User: The target is cobalt-precorrin 5A hydrolase from Azospirillaceae, possibly just one domain of it.

Target sequence: MVGRPLIAGIGCRRGTSLAALSSALNDALANADRTRVDLTALASWTGKGDEPGLLALAEGWGLPLHLLDSDALTAQPVSQPSAAVTTLTGLPSVAEAAARATAGPNARPLLPRHVVGGVVVALVEGT

Starting nanobody, numbered sequentially rather than by an antibody scheme: QVQLQESGGGLVQAGGSLRLSCAASGNPRLLNTMGWYRQAPGKEREFVAAILKSGKTVSADSVKGRFTISRDNAKNTVYLQMNSLKPEDTAVYYCASIKYDYWGQGTQVTVSS

Predicted complex (target, then binder):
């Protein structure tokens, strides 16, 4: 019996520190009654592929980081679209969409949008 | 409805130890997932540790191995044991009922070099 994959989708401004990302992710996990070991992957937008903090988070937590392009993000039925994110990227909520695209069809949101210190986290379970 | 009261903060030298306590009262269904956060001057509040309703605990990497969260359900009290304290641990520490956004007033911890 393999446990369901848990994907953390991350939205953040350029230059967001590892400390801020880690704190937001831990806070989100606690809100969903999950721990770091429950995570199977991180996900974000390809525009964040060079963010040092996000790359350091993935490496330090030992998690794959899935970077989704705008087509993959646009296809996702997100629960809480963000007008500010849509304006910046042309896409609704990056965090939830990236997590859903990585988790696969019939993904279940545990925490569709959690904001701490300018970091947006979504926690989504796959099947 | 929940009330949270922190205690145990103070001034301590680097390398020392403190134990923070968070006395909780109110609806026990709102006290299952509890945590400690801290805020240093000029910085955003950050996660320190949590104890989940399952009893599992988690700590931030910056305090892992040094800080331990625990709970005494008979006393409705959550503890943060802080060992090997460093000056960068200086902050106001807050107890929280995480899922329901209840917070204590905070207790100051100052670690001198």
């Amino acid at each position: 019996m393999v446990g369901r994959p848990l994907i953390a989708g991350i939205g953040c401004r350029r230059g967001t520190s590892l400390a801020a990302l880690s704190s937001a992710l831990n806070d989100a996990l606690a809100n969903a009654d999950r721990t770091r070991v429950d995570l199977t992957a991180l996900a974000s937008w390809t525009g964040k592929g060079d963010e040092p903090g996000l790359l350091a988070l993935a490496e330090g937590w030992g998690l794959p980081l899935h970077l989704l392009d705008s087509d993959a993000l646009t296809a996702q039925p997100v629960s809480q679209p963000s007008a500010a994110v849509t304006t910046l990227t042309g896409l609704p909520s990056v965090a939830e969409a990236a997590a859903r695209a990585t988790a696969g069809p019939n993904a279940r949101p545990l925490l569709p949008r959690h904001v701490v210190g300018g970091v947006v986290v979504a926690l989504v379970e796959g099947t | 409805q929940v009330q949270l009261q922190e205690s145990g903060g103070g001034l301590v030298q680097a390398g020392g130890s403190l134990r923070l306590s968070c006395a909780a009262s109110g609806n026990p269904r709102l006290l299952n997932t509890m945590g400690w956060y801290r805020q240093a001057p000029g910085k955003e509040r950050e996660f320190v540790a949590a104890i989940l309703k399952s009893g599992k605990t988690v700590s931030a990497d910056s305090v892992k191995g040094r800080f331990t969260i625990s709970r005494d359900n008979a006393k409705n009290t959550v503890y943060l044991q802080m060992n090997s304290l460093k000056p960068e641990d200086t902050a106001v520490y807050y107890c929280a009922s995480i899922k329901y956004d209840y917070w204590g007033q905070g207790t100051q911890v100052t670690v001198s070099s």

Expert: Every structure and every effect on binding described here comes from computation, not from experiment.

User: Does swapping the binder's K to G at position 56 give tighter binding than the starting design, our first reference?

Expert: No, predicted binding is far weaker. K56, in CDR2, rests against target T35, and with glycine the model finds no reliable binding arrangement. Losing the side chain removes that contact and may also make the loop floppier.

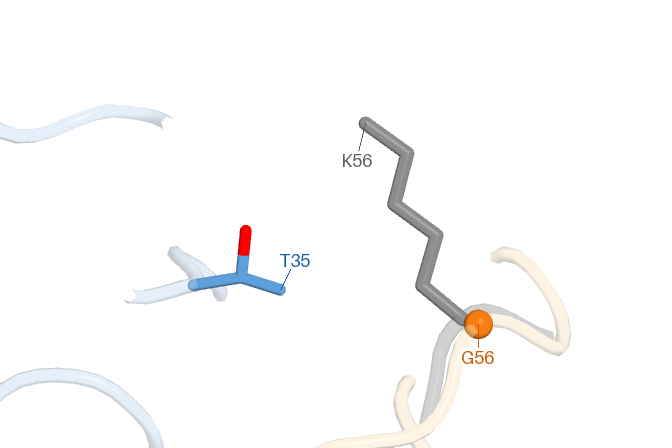
The K to G swap at position 56 is overlaid on the reference pose near target T35, with the old side chain gray, the new residue orange and the target blue. Dashes in these pictures mark polar contacts in a single prediction; the text goes by what most predictions agree on, which may be fewer bonds.

User: Should K to D at position 53 be considered a gain-of-binding variant?

Expert: No, it is predicted to lose a great deal of binding. K53 in CDR2 lies against target D33, while the variant has no dependable pose. Putting one carboxylate beside another plausibly causes repulsion.

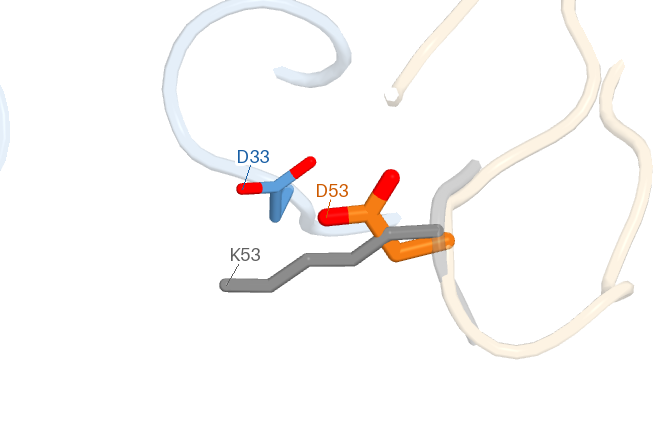
The K to D swap at position 53 is overlaid on the reference pose beside target D33.

User: With L to S at position 52 and K to S at position 99, does the binder hold the target more tightly?

Expert: No, modelled binding is much weaker. L52 covers target A30, D33 and R34, while K99 in CDR3 touches N31 and forms a salt bridge with D33. The double variant fails to dock convincingly. Serines offer neither the nonpolar bulk nor the charge, though the two losses cannot be separated.

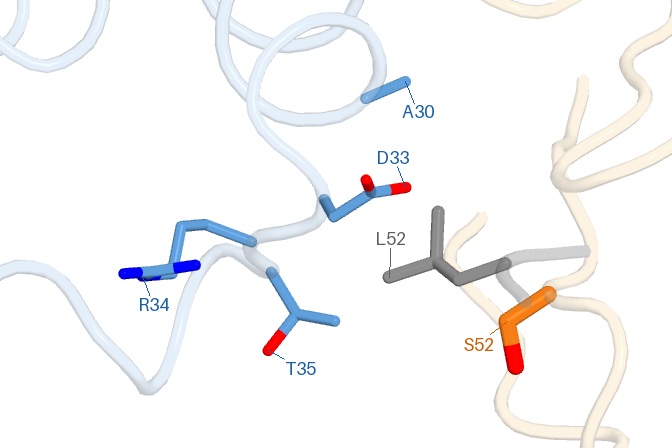
The L to S swap at position 52 is overlaid on the reference pose with target A30, D33, R34 and T35.

User: Statement: T to I at position 33, together with K to R at position 53, would impair recognition of the target. True?

Expert: True, predicted recognition is severely impaired, leaving no trustworthy pose. In the reference, the binder's T33 in CDR1 hydrogen-bonds to the target's D33, which K53 also touches. Isoleucine cannot make that bond, and arginine keeps the charge but changes the shape. Either could contribute.

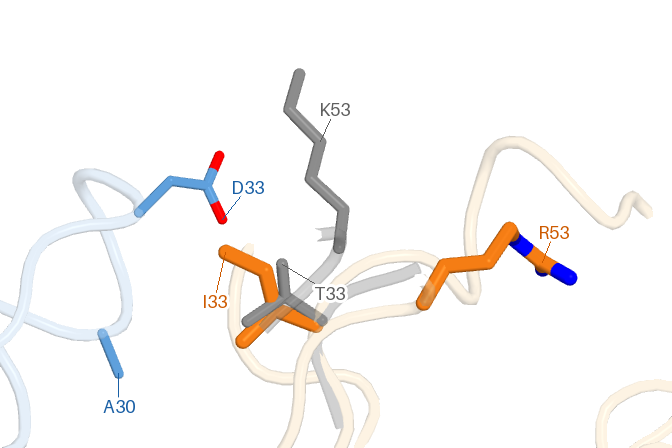
The swaps T to I at position 33 and K to R at position 53 are overlaid on the reference pose near target A30 and D33.

User: Does R to F at position 29 disrupt association with the target?

Expert: Yes, the predicted disruption is large. The binder's R29 in CDR1 has no lasting contact with the target, yet the phenylalanine variant has no credible placement. The contacts do not explain this result.

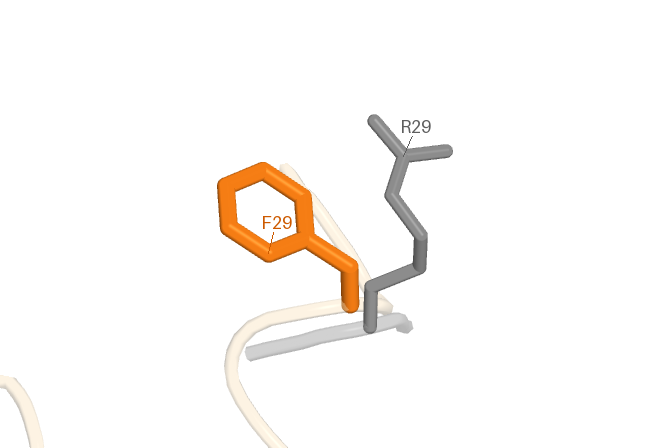
The R to F swap at position 29 is shown, with no target residue close enough to draw.

User: Does the variant with I to L at position 98 bind more tightly than the reference?

Expert: No, it is expected to bind far less tightly. I98 in CDR3 sits against A30 and N31 on a target helix, and with leucine the complex becomes uncertain. The two side chains are the same size but branch at different carbons, so exact shape seems to matter.

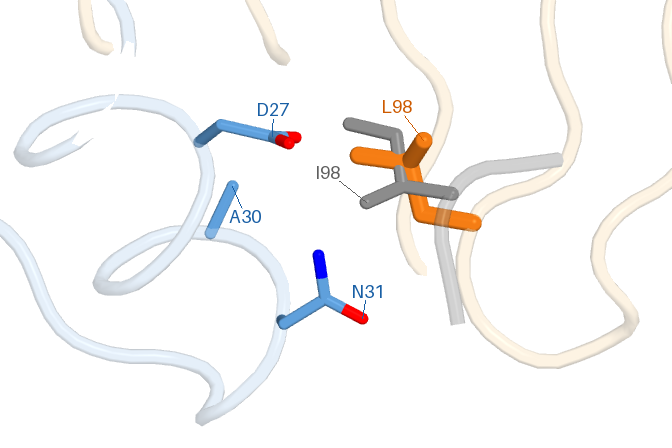
The I to L swap at position 98 is overlaid on the reference pose with target D27, A30 and N31.

User: Would I to F at position 98 count as a gain of binding?

Expert: No, the prediction is a heavy loss. No convincing pose replaces isoleucine's fit against target A30 and N31. As with leucine, being hydrophobic is apparently not enough, and a broad ring may fit poorly so close to the helix.

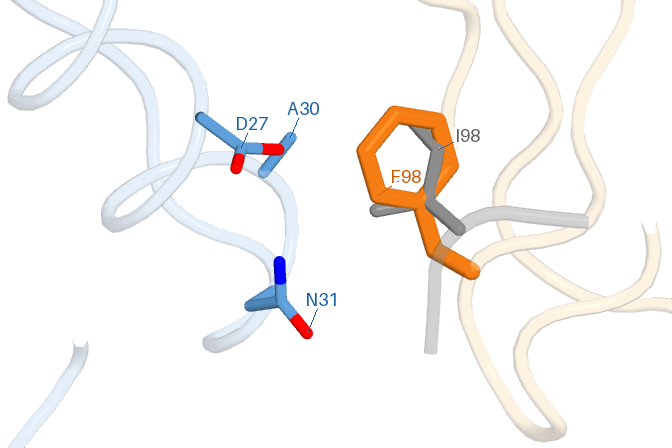
The I to F swap at position 98 is overlaid on the reference pose with target D27, A30 and N31.

User: Does K to R at position 99 make the binder grip the target more tightly?

Expert: No, computed binding is far weaker. Lysine touches target N31 and pairs with D33, whereas arginine yields no reliable complex. The positive charge is retained, which suggests that lysine's reach and compact tip suit this site better than a wide, flat guanidinium group.

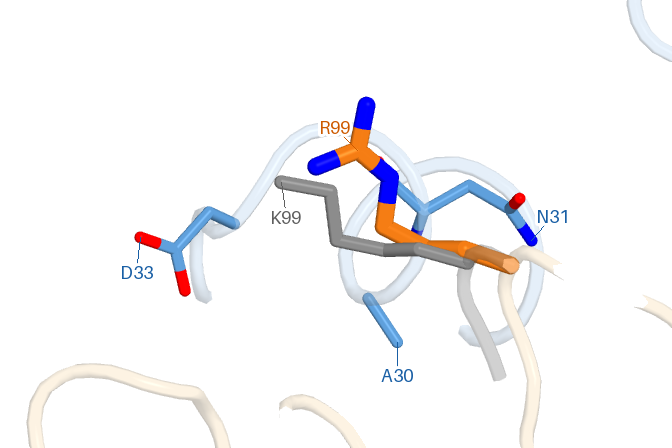
The K to R swap at position 99 is shown with target A30, N31 and D33.

User: Statement: L to W at position 52 plus I to S at position 98 would impair recognition. True?

Expert: True, recognition is predicted to suffer badly, with no settled pose. Binder L52 and I98 both lean on target A30, with L52 also reaching D33 and R34, and I98 reaching N31. Tryptophan may crowd one side while serine leaves a gap on the other, but neither is tested alone.

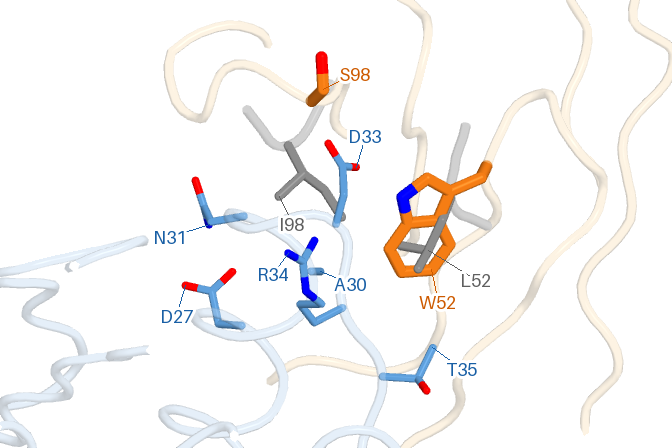
The swaps L to W at position 52 and I to S at position 98 are overlaid on the reference pose with target D27, A30, N31, D33, R34 and T35.

User: Do K to R at position 56 and K to I at position 99 together disrupt association?

Expert: Yes, modelled association is strongly disrupted. The reference has K56 on target T35 and K99 on N31 and D33, while the variant cannot be placed with confidence. Isoleucine cannot form the salt bridge to D33, a plausible cost, although the arginine may contribute too.

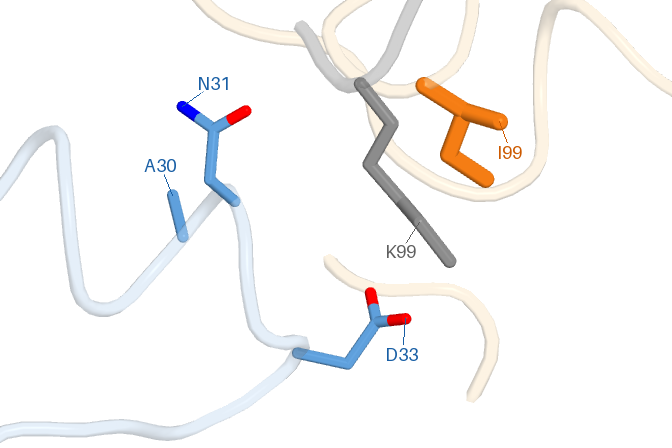
The K to I swap at position 99 is overlaid on the reference pose with target A30, N31 and D33.

User: Does the variant with A to R at position 50 and K to R at position 99 bind more tightly than the reference?

Expert: No, far less tightly in the prediction. A50 in CDR2 only grazes target A30, K99 supplies the salt bridge to D33, and the variant has no dependable pose. Arginine at 99 already gives a large predicted loss alone, so this says little about position 50.

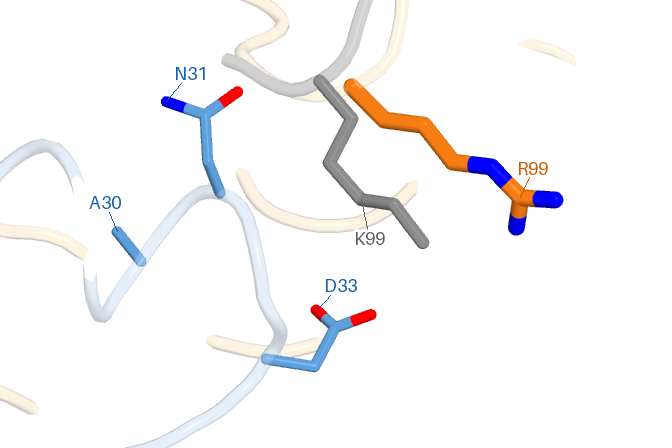
The K to R swap at position 99 is overlaid on the reference pose with target A30, N31 and D33.

User: Should L to E at position 52 be considered a gain-of-binding variant?

Expert: No, it is expected to lose much of its binding. Leucine's contacts with target A30, D33 and R34 give way to an uncertain complex. Glutamate might seem a partner for R34, but it would also bring charge against nonpolar A30 and acidic D33.

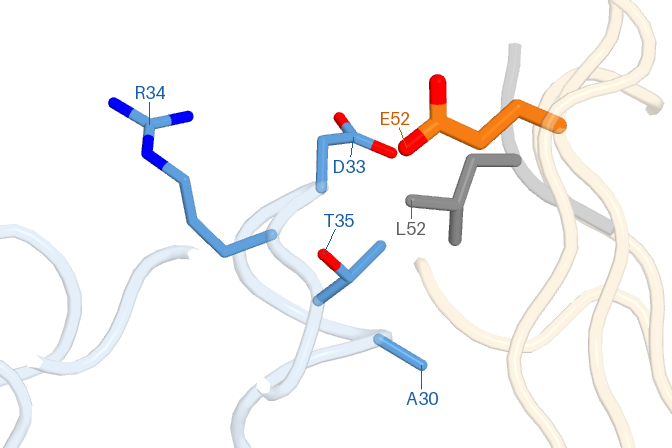
The L to E swap at position 52 is overlaid on the reference pose with target A30, D33, R34 and T35.

User: With K to take the place of leucine, L to K at position 52, is binding to the target tighter?

Expert: No, predicted binding is again much weaker, with no credible pose. Since both charges fare poorly, leucine's value probably lies in nonpolar packing over target A30, D33 and R34, rather than in any chance to pair with the charged residues there.

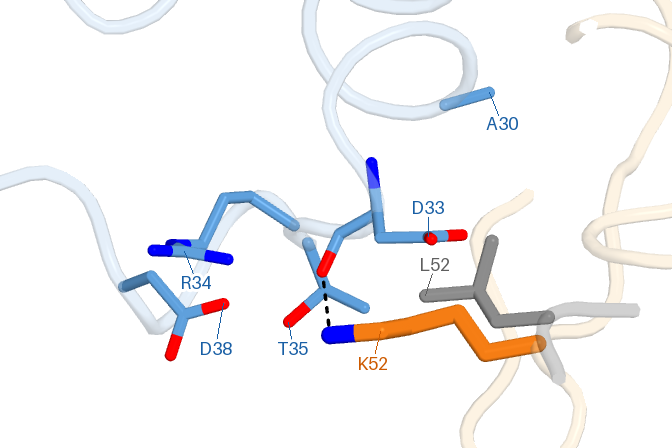
The L to K swap at position 52 is shown with target A30, D33, R34, T35 and D38.

User: Statement: T to N at position 33 would impair recognition of the target. True?

Expert: Not true, predicted recognition improves, and this variant becomes the reference. The binder's threonine hydrogen-bonds to target D33. Asparagine keeps that bond and adds one to the backbone of target A30. Its amide can donate two hydrogen bonds, which probably helps tie CDR1 to both the helix and the loop that follows it.

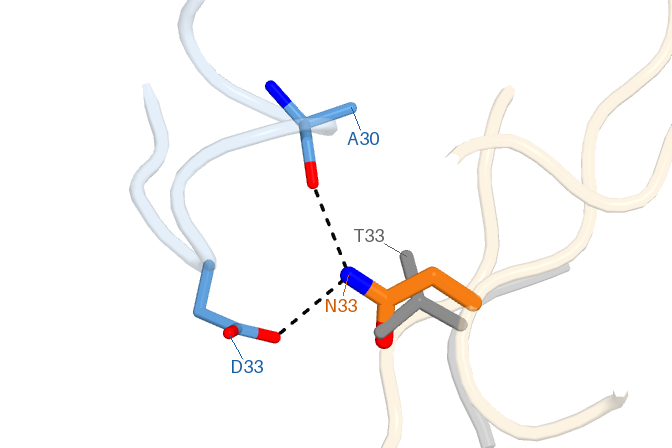
The T to N swap at position 33 is shown with target A30 and D33.

User: On this reference, do K to I at position 56 and K to R at position 99 disrupt association?

Expert: Yes, association is predicted to weaken greatly. I56 only brushes target T35, where lysine rested, and binder V58 now packs there. R99 still touches target N31 and gains a hydrogen bond to its backbone, but the salt bridge to D33 is gone. The new contacts apparently do not repay the losses, though blame cannot be split between the swaps.

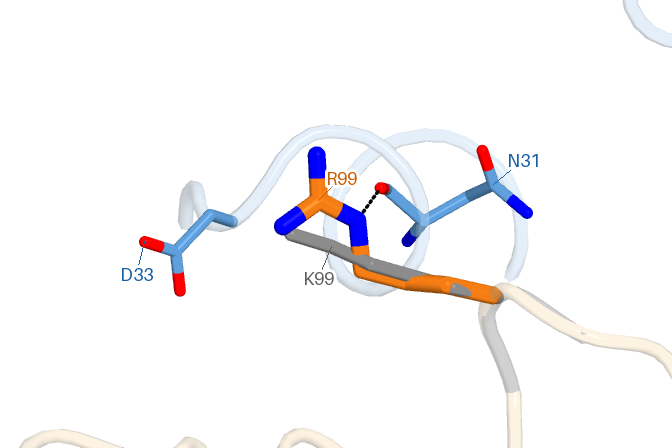
The K to R swap at position 99 is shown with target N31 and D33.

User: Does the variant with K to S at position 53 and K to I at position 99 bind more tightly than the reference?

Expert: No, it is modelled as binding far less tightly, without a reliable pose. In this reference K53 has no persistent target contact, while K99 still touches N31 and pairs with D33. Losing that salt bridge is the likelier cause, but the serine cannot be ruled out.

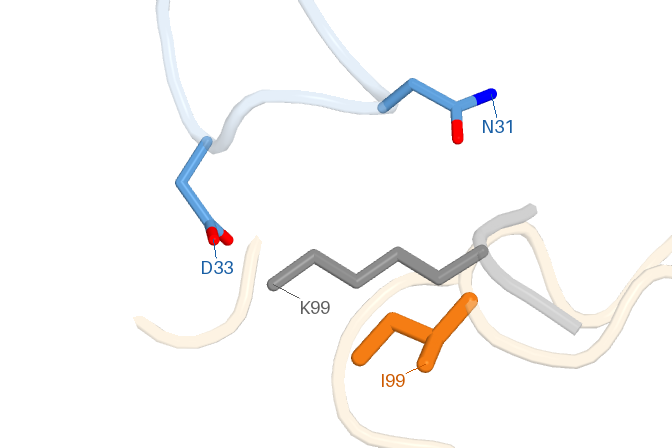
The K to I swap at position 99 is overlaid on the reference pose with target N31 and D33.

User: Should L to I at position 52 with V to I at position 58 be considered a gain-of-binding variant?

Expert: Yes, it gains predicted binding and becomes the reference, carrying the binder's N33 forward. L52 touches target A30 and D33 in the previous reference, and I52 reaches R34 as well. V58, also in CDR2, only skims target N26, whereas I58 nestles against N26, L29, A30 and T35. Binder K53 also gains a backbone hydrogen bond with target D33. The extra carbon at 58 plausibly fills spare room, but the credit belongs to the pair.

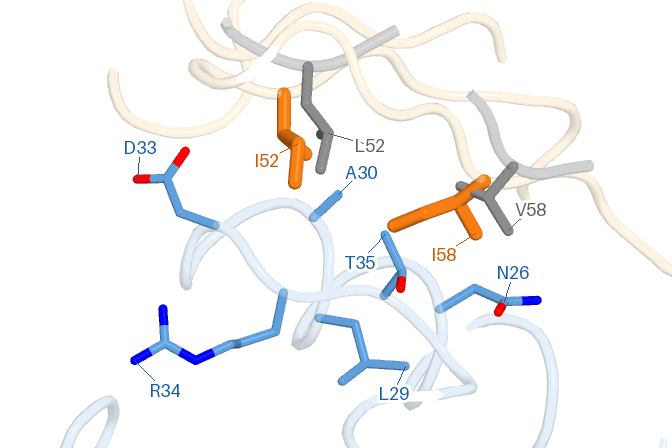
The swaps L to I at position 52 and V to I at position 58 are shown with target N26, L29, A30, D33, R34 and T35.

User: Does I to F at position 58 make the binder hold the target more tightly?

Expert: No, expected binding is far weaker. Isoleucine fits among target N26, L29, A30 and T35, and phenylalanine leaves no convincing arrangement. The hollow seems to accept valine or isoleucine but not a rigid ring.

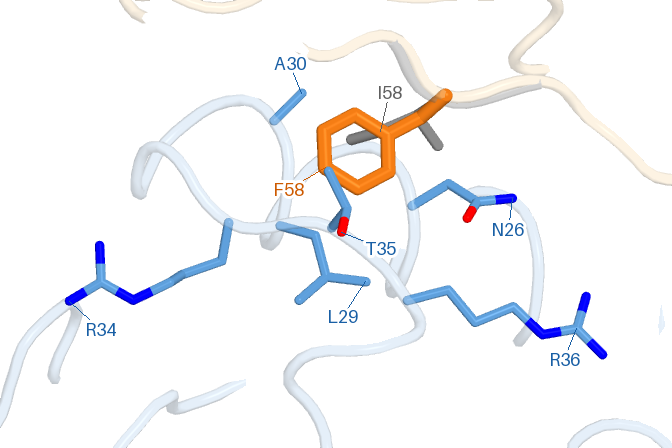
The I to F swap at position 58 is overlaid on the reference pose with target N26, L29, A30, R34, T35 and R36.

User: Statement: S to F at position 59 would impair recognition. True?

Expert: Not true, predicted recognition stays about the same, so the reference keeps serine. Either residue at this CDR2 position makes only glancing contact with target N26. The side chain probably points away from the interface, where bulk matters little.

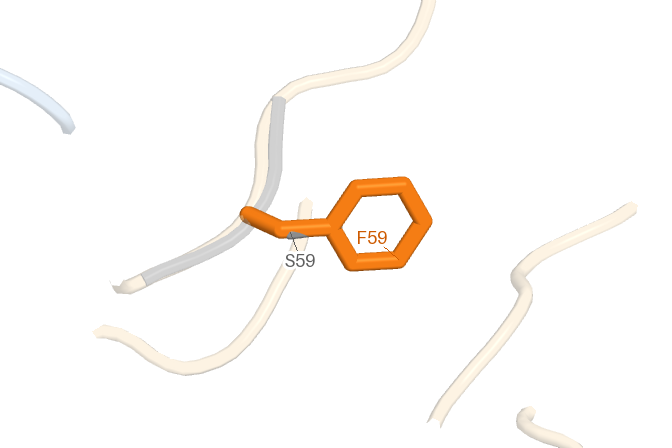
The S to F swap at position 59 is shown, with no target residue close enough to draw.

User: Which design is best overall?

Expert: The one combining T to N at position 33, L to I at position 52 and V to I at position 58. It is predicted to bind far better than the start, and its modelled interface is confident.

Final sequence: QVQLQESGGGLVQAGGSLRLSCAASGNPRLLNNMGWYRQAPGKEREFVAAIIKSGKTISADSVKGRFTISRDNAKNTVYLQMNSLKPEDTAVYYCASIKYDYWGQGTQVTVSS

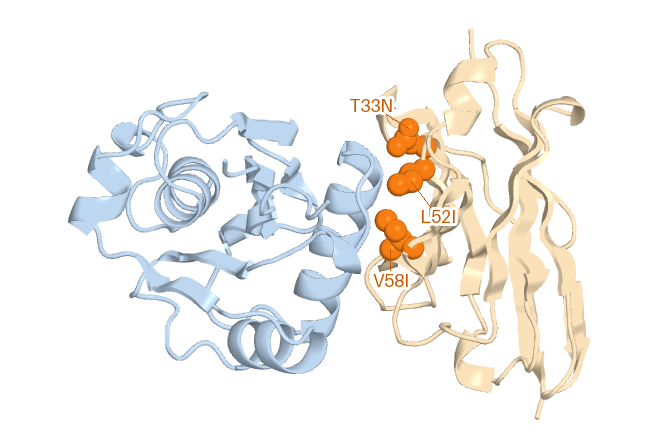
The whole final complex is shown with the target pale blue, the binder pale orange and the side chains that differ from the start as orange spheres.

User: What does this target want from a binder?

Expert: The predictions favor medium-sized, branched, nonpolar side chains around target A30, here the binder's I52, I58 and I98. For the neighboring target D33, they favor polar partners: a salt bridge from K99, a backbone hydrogen bond from K53, and the amide of binder N33, which also bonds to the backbone of A30.

Binder K56 rests on target T35. In the framework, Y37 hydrogen-bonds to target D27, F47 lies along S23, N26 and D27, and D61 pairs with R36, although no variant tests these three.

The predictions argue against charge at binder position 52, an acid at 53, glycine at 56, rings at 58 or 98, and phenylalanine at 29. Even leucine at 98 and arginine at 99 fare poorly, so the modelled interface appears to need the particular shape of each side chain as well as its chemistry.